The target was 6,7-dimethyl-8-ribityllumazine synthase from Akkermansiaceae.

Target sequence: MSSARITIVASRYNEQYTDALIENCIQELDIIMPGTRIEIVRVPGAYEVPVAVKRSIVLADKQPRVVIALGVIIKGSTDHADLIGASVTHSLQQIALDTLVPVIHEVILVNDEKQAFARCIGSALNRGREAARAATAMLELIEQPK

Starting antibody Fv, numbered sequentially along each chain: VH: QVQLVQSGAEVKKPGSSVKVSCKASGYDILLAFTHWVRQAPGQGLEWIGYIDALAGVTEYNQKFKDKATITADESTNTAYMELSSLRSEDTAVYYCARQVLMALYWGQGTLVTVSS VL: DIQMTQSPSTLSASVGDRVTITCSASSSVYSVHWYQQKPGKAPKLLIYTTDKLESGVPARFSGSGSGTEFTLTISSLQPDDFATYYCHQSRIGPSTFGQGTKVEVK

Predicted complex (target, then binder):
Amino acid sequence: MSSARITIVASRYNEQYTDALIENCIQELDIIMPGTRIEIVRVPGAYEVPVAVKRSIVLADKQPRVVIALGVIIKGSTDHADLIGASVTHSLQQIALDTLVPVIHEVILVNDEKQAFARCIGSALNRGREAARAATAMLELIEQPK
Amino acid sequence: QVQLVQSGAEVKKPGSSVKVSCKASGYDILLAFTHWVRQAPGQGLEWIGYIDALAGVTEYNQKFKDKATITADESTNTAYMELSSLRSEDTAVYYCARQVLMALYWGQGTLVTVSS
Amino acid sequence: DIQMTQSPSTLSASVGDRVTITCSASSSVYSVHWYQQKPGKAPKLLIYTTDKLESGVPARFSGSGSGTEFTLTISSLQPDDFATYYCHQSRIGPSTFGQGTKVEVK
Repeated sequence: MSSARITIVASRYNEQYTDALIENCIQELDIIMPGTRIEIVRVPGAYEVPVAVKRSIVLADKQPRVVIALGVIIKGSTDHADLIGASVTHSLQQIALDTLVPVIHEVILVNDEKQAFARCIGSALNRGREAARAATAMLELIEQPK
Repeated sequence: QVQLVQSGAEVKKPGSSVKVSCKASGYDILLAFTHWVRQAPGQGLEWIGYIDALAGVTEYNQKFKDKATITADESTNTAYMELSSLRSEDTAVYYCARQVLMALYWGQGTLVTVSS
Repeated sequence: DIQMTQSPSTLSASVGDRVTITCSASSSVYSVHWYQQKPGKAPKLLIYTTDKLESGVPARFSGSGSGTEFTLTISSLQPDDFATYYCHQSRIGPSTFGQGTKVEVK
């Protein structure tokens, strides 16, 4: 059981999918760890997620035990989505290593709206629910003695 | 234009079954959950269940688990709900609805009347 | 399952009145949605995700709340607003609706 504090940092771009990621993540957390304190921080796009994650850890009055980063990048005909995806992935891992606060990375890169639906809204491959499960596993790990 | 059009009113005898259709236009039924909700005469709204047609997953209100069967046909862009073992208490307007951002956009409703 | 309880069940009001309808959840929910239904018609979405106004819905409608307590407000009731209103939660367990609030002519 946990009275842990979890911060969700989520982009707004592709809002129908990012809102669904948040909703599924919260629903799964409520099932697995009822009573967990959840704070939600919204940012414009995926590129802005890492700075908000770092601010949520470093500048918070009470540091979160785990941060969950959510976002949706739908790949277009250019390499812009890939560049943002790579930058976010590297930055989020570096923040977690620098602060020793687990950062669950579900800023997803998908090829089209069918993949976005399956990952964000659908019931079988939902990355929001997976993010909640990963956060719980990491919380259990970091709260062990030693 | 996004629209849900349901099949016409039905009058059924107790013990029989009925299958209500819900044809979607303006969007792909695979890319939205389709919900079914009933409203008995003079009563409020009661959720029956939904289908995630892309994943082939259904979820039901426990009350309707043995009463309702929800399906979808991608080739006709149509969802269906079948009600079995009809009783007079099943007399109601049955709505289909598509989900967007967890909210519902409704079809026109289908009146199912169960009487002898 | 989450129970959604609306208050009042029936509300008598005059054109121009400020109308407030309350929806209470049996456990904390993330948000609710509000629908308007007129006799013989399907429900119509008014407010989604607690406070977001659906396209084409007049600005006199608004929503607010969090946790277990949510409200729908009509700032100045119009003749077209006499109807039944439902709140709806869809994020925890089975989707559930409030029992409805009928707004009728005083």

Binding was never measured, and every structure and outcome here is a model's prediction.

## Round 1

Heavy-chain L31H and light-chain R91Y together were predicted to be far worse than the baseline, the starting design. In CDR-H1, L31 had rested against target K114 and F117, while R91 in CDR-L3 had grazed target E23 and Q27. The variant could not be placed reliably, so its contacts offered no explanation.

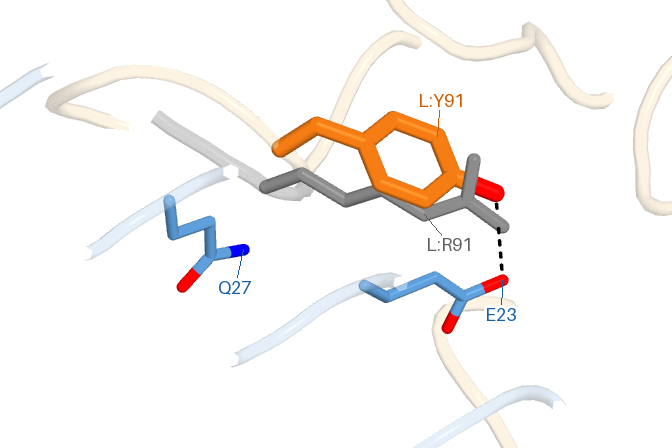
Light-chain R91Y near target E23 and Q27, with the old side chain gray, the new one orange and target residues blue. Only one of the repeated predictions is pictured each time, with dashes for its possible hydrogen bonds; the description keeps to bonds found in a majority of the models.

## Round 2

Heavy-chain V57Q with M102W was modelled as a roughly neutral change, and the baseline stood. In CDR-H2, Q57 turned a faint contact with target S123 into a hydrogen bond and reached A124. In CDR-H3, W102 kept methionine's contact with target E23 and added N24. Light-chain R91 also gained a salt bridge to target D30, yet these additions brought no clear predicted benefit.

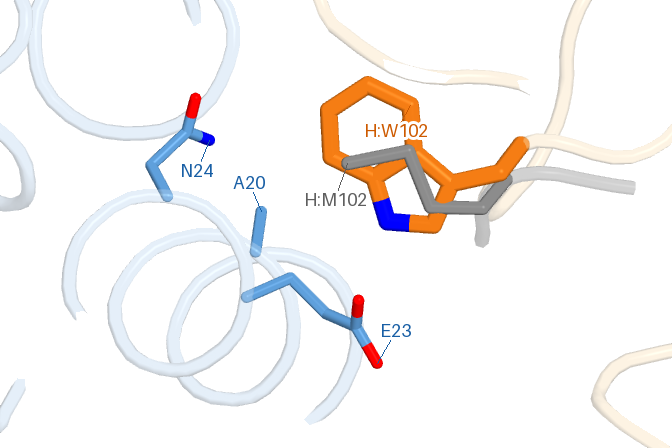
Heavy-chain M102W beside target A20, E23 and N24.

## Round 3

The heavy-chain L30H and F33V variant was predicted to show weaker binding than the baseline. Both replacements lay in CDR-H1. Position 30 only brushed target F117 either way. F33 had lain against target F117, I121 and G122, whereas the smaller valine just skimmed the first two. Lost hydrophobic contact may have mattered, though the histidine could also have contributed.

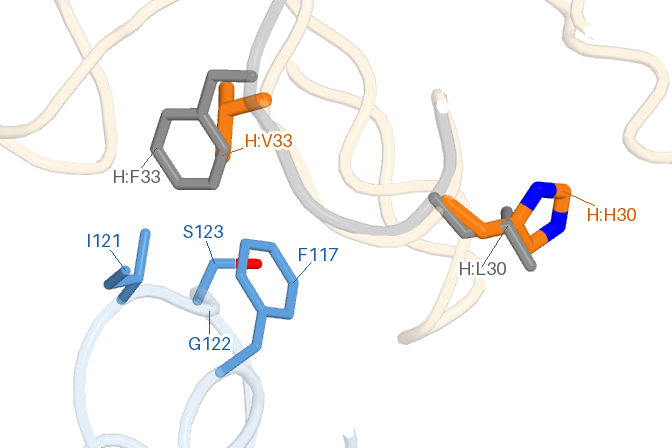
Heavy-chain F33V and L30H with target F117, I121, G122 and S123.

## Round 4

Following heavy-chain D52L and light-chain R91L, the binder was expected to hold the target far less tightly. In CDR-H2, D52 had made hydrogen bonds to target S123, including its backbone, which a leucine side chain cannot do. The faint R91 contacts were at stake too, but no dependable pose emerged to show which replacement mattered.

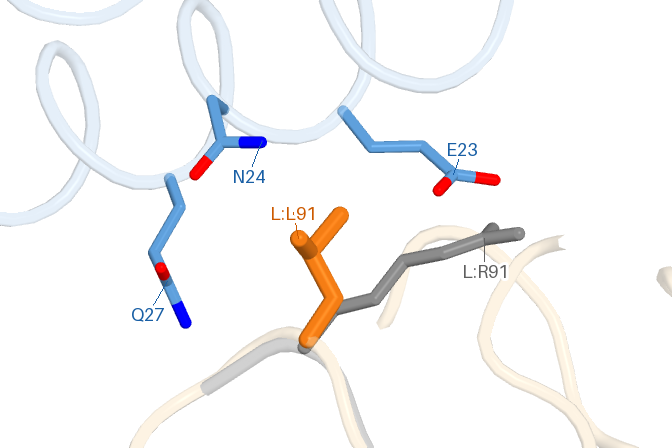
Light-chain R91L, laid onto the earlier design's pose, near target E23, N24 and Q27.

## Round 5

In silico, heavy-chain D52S with L54Q lowered predicted affinity sharply, again leaving the pose uncertain. Serine is shorter than aspartate and uncharged, so it may have been unable to sustain the bonds to target S123. Glutamine put a polar group where L54, also in CDR-H2, had covered target K114 and F117.

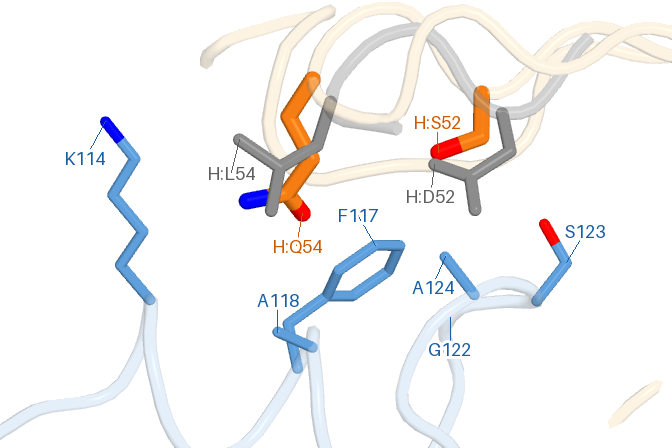
Heavy-chain D52S and L54Q, laid onto the earlier design's pose, near target K114, F117 and S123.

## Round 6

Light-chain S31R and S90Y gave a complex predicted to be more stable, and it became the baseline. Neither serine had made lasting contact. In CDR-L1, R31 now brought a positive charge to the edge of target D19 and E23, and in CDR-L3, Y90 formed a backbone hydrogen bond to target Q27. Neighboring R91 gained a salt bridge to target D30, and I92 met target Q27, so the benefit may have been partly indirect.

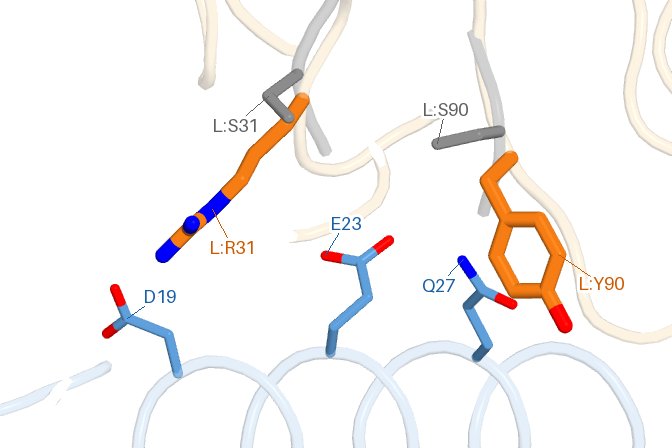
Light-chain S31R and S90Y with target D19, E23 and Q27.

## Round 7

Heavy-chain F33I with M102F was computed to be better than the baseline and replaced it. F102 extended methionine's contact with target E23 to N24 and Q27, suggesting that a flat ring suited this helix face. I33 made only light contact with target F117, I121 and S123, so the ring at 33 appeared dispensable, although the replacements were not tested apart. Elsewhere, heavy-chain Y50 gained contact with target S123 and L101 with A20, while light-chain Y30 traded target E23 and I40 for I38.

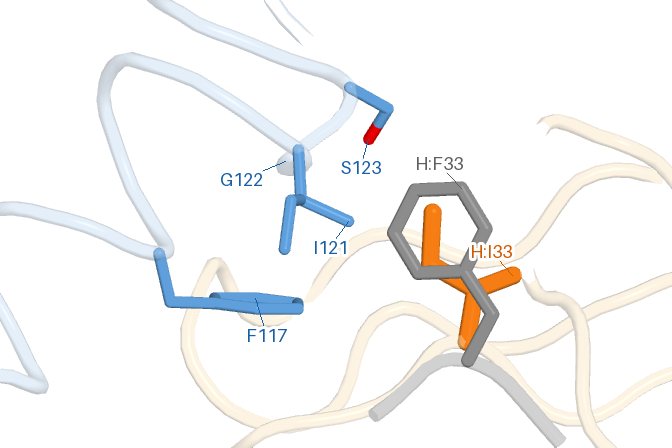
Heavy-chain F33I against target F117, I121, G122 and S123.

## Round 8

Heavy-chain A32Y with light-chain R91H was modelled as a worse binder. Y32, in CDR-H1, exchanged alanine's slight contact with target F117 for a hydrogen bond to Q16. Baseline R91 had lain against target D30 and I31, with both a salt bridge and a hydrogen bond to the D30 backbone. The shorter, mostly neutral histidine touched Q27 and D30 but made neither bond, plausibly outweighing the tyrosine's gain.

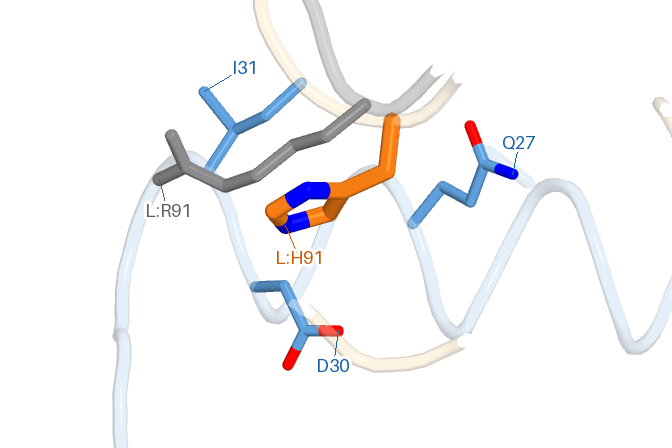
Light-chain R91H with target Q27, D30 and I31.

## Round 9

The heavy-chain Y50K and L101A variant was predicted to show weaker binding than the baseline. Y50 in CDR-H2 had leaned on target S123, and L101 in CDR-H3 on target D19 and A20. Neither new residue kept a lasting contact. Heavy-chain I33 and V57 settled against target F117 and S123 respectively, but apparently did not compensate.

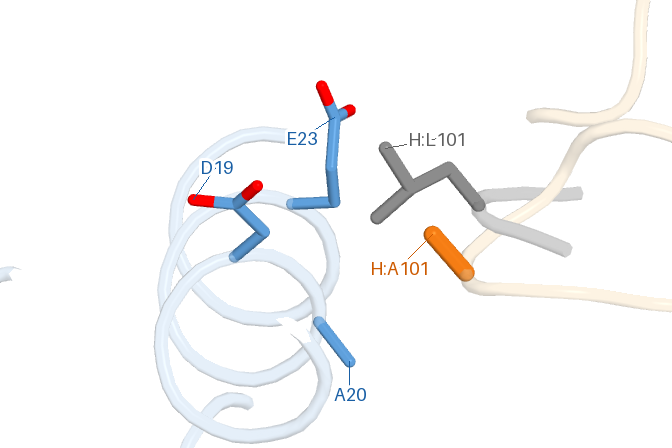
Heavy-chain L101A near target D19, A20 and E23.

## Round 10

Following light-chain R31S and Y90S, the binder was expected to hold the target about as tightly as the baseline, which stayed. R31 had formed a salt bridge with target E23, while Y90 hydrogen-bonded to E23 and lay against Q27. The serines kept only glancing contacts. Undoing round 6 thus cost little with heavy-chain I33 and F102 present, which the lost contacts did not explain.

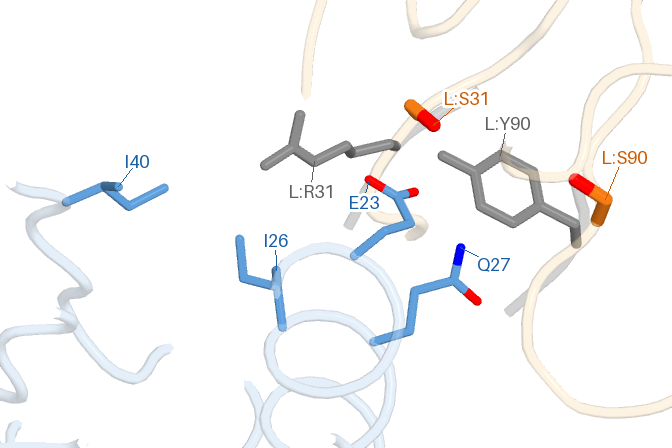
Light-chain R31S and Y90S with target E23, I26, Q27 and I40.

## Round 11

In silico, light-chain R31Y with R91T greatly lowered predicted affinity. Y31 still met target E23 but could not form a salt bridge. The short T91 lost target D30 and I31 and only skimmed Q27. Since round 10 had tolerated losing the E23 bridge, position 91 was the likelier cause, though tyrosine may have carried its own cost.

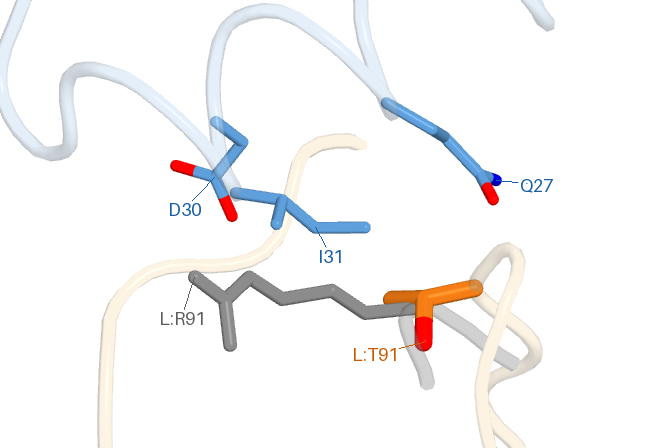
Light-chain R91T near target Q27, D30 and I31.

## Round 12

Heavy-chain F102Q and light-chain R31S gave a complex predicted to be much less stable. Q102 kept target E23 but lost N24 and Q27, and S31 swapped the E23 salt bridge for a hydrogen bond. Light-chain R91 also lost its bond to the target D30 backbone. R31S had been tolerated alongside Y90S, pointing tentatively to the missing ring at 102.

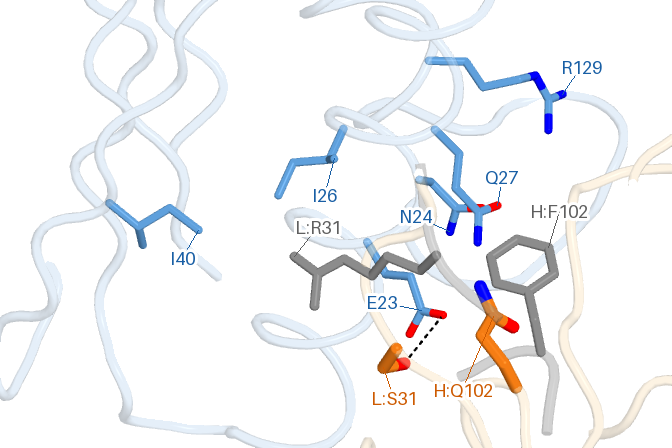
Heavy-chain F102Q and light-chain R31S with target E23, N24, I26 and Q27.

## Round 13

Heavy-chain F102L with light-chain R91E was computed to be worse than the baseline. Leucine, though hydrophobic, covered only target E23 of the ring's three partners. E91 still touched target I31, but put a negative charge beside D30 in place of the salt bridge. Reduced coverage and repulsion could both have contributed.

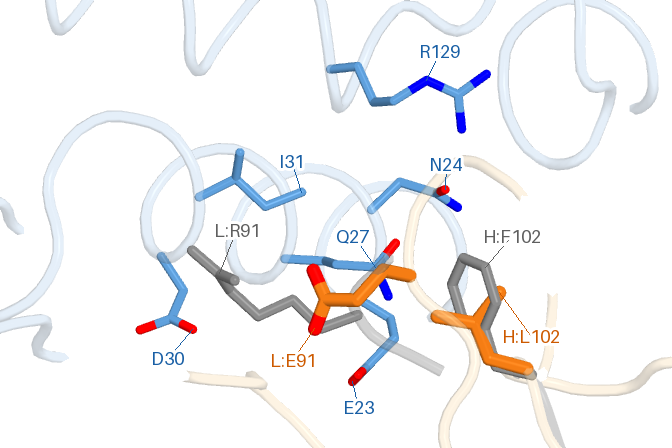
Light-chain R91E and heavy-chain F102L with target E23, N24, Q27, D30 and I31.

## Round 14

Light-chain Y90S with I92F was modelled as a better binder, and it became the baseline. In CDR-L3, I92 had rested only on target I31, whereas F92 spread across N24, Q27, E28, I31 and R129. S90 gave up the hydrogen bond to target E23 and just brushed Q27. A few other contacts lapsed, including the bond from light-chain R91 to the target D30 backbone, so the ring's broad coverage was the likeliest source of the gain.

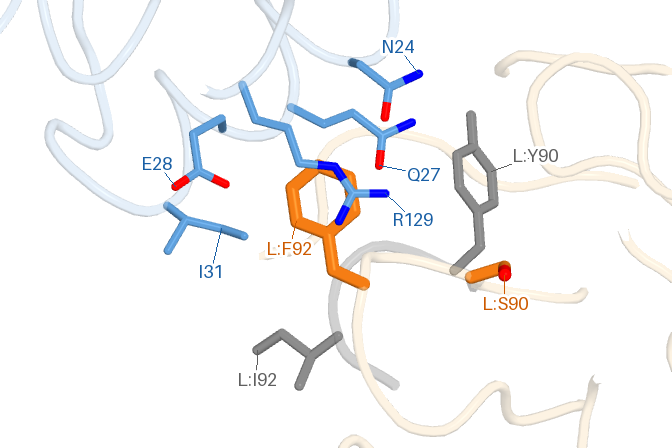
Light-chain I92F and Y90S, with the old binder laid onto the new pose, beside target N24, Q27, E28, I31 and R129.

## Round 15

The heavy-chain L101F and light-chain F92N variant was predicted to show far weaker binding than the baseline. F101 met the same target residues as leucine, D19 and A20. N92 hydrogen-bonded to target E28 and R129 and kept I31, but lost N24 and Q27. Polar bonds seemed a poor substitute for the ring, although a cost from the bulkier F101 could not be excluded.

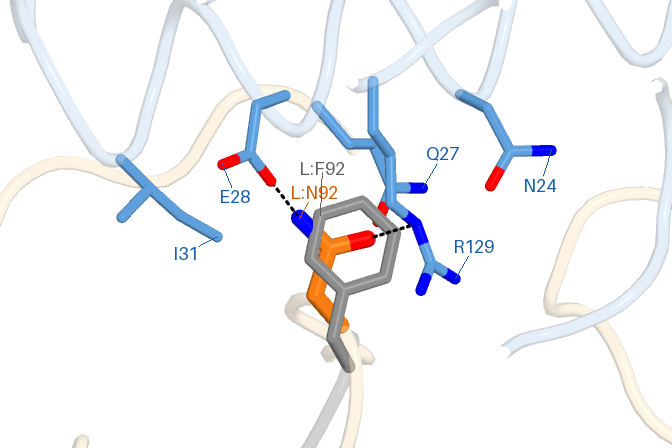
Light-chain F92N with target N24, Q27, E28, I31 and R129.

## The final design and the target's preferences

The best design came from round 14 and carried heavy-chain F33I and M102F with light-chain S31R and I92F. It was predicted to bind far better than the start, with a confidently modelled interface.

Final sequence: VH: QVQLVQSGAEVKKPGSSVKVSCKASGYDILLAITHWVRQAPGQGLEWIGYIDALAGVTEYNQKFKDKATITADESTNTAYMELSSLRSEDTAVYYCARQVLFALYWGQGTLVTVSS VL: DIQMTQSPSTLSASVGDRVTITCSASSSVYRVHWYQQKPGKAPKLLIYTTDKLESGVPARFSGSGSGTEFTLTISSLQPDDFATYYCHQSRFGPSTFGQGTKVEVK

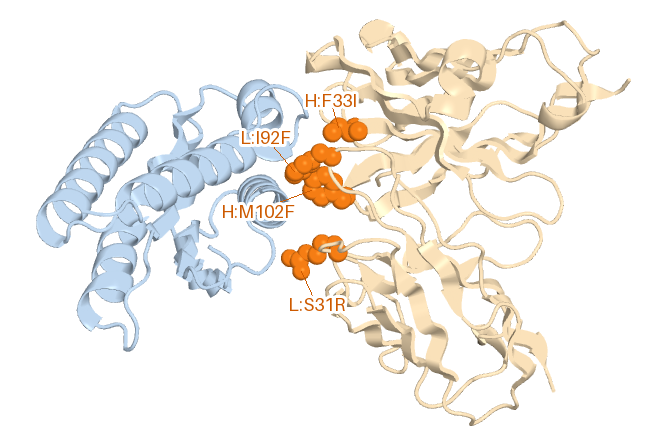
The whole final complex, with the target pale blue, the binder pale orange and side chains that differ from the start as orange spheres.

Replacements always came in pairs, so preferences at single positions remained inferences. The predictions favored phenylalanine at heavy-chain 102 and light-chain 92, covering the target helix from E23 to I31, and arginine at light-chain 91, opposite target D30. Light-chain Y30 lay against target I26 and D30, and heavy-chain L101 against D19 and A20. The salt bridge from light-chain R31 to target E23 seemed less important.

At the other patch, the predictions favored keeping heavy-chain D52 for hydrogen bonds to target S123, and the hydrophobic heavy-chain L31 and L54 over target K114 and F117. They argued against smaller or polar substitutes for the two phenylalanines, against neutral or acidic residues at light-chain 91, and against giving up broad contact for extra hydrogen bonds.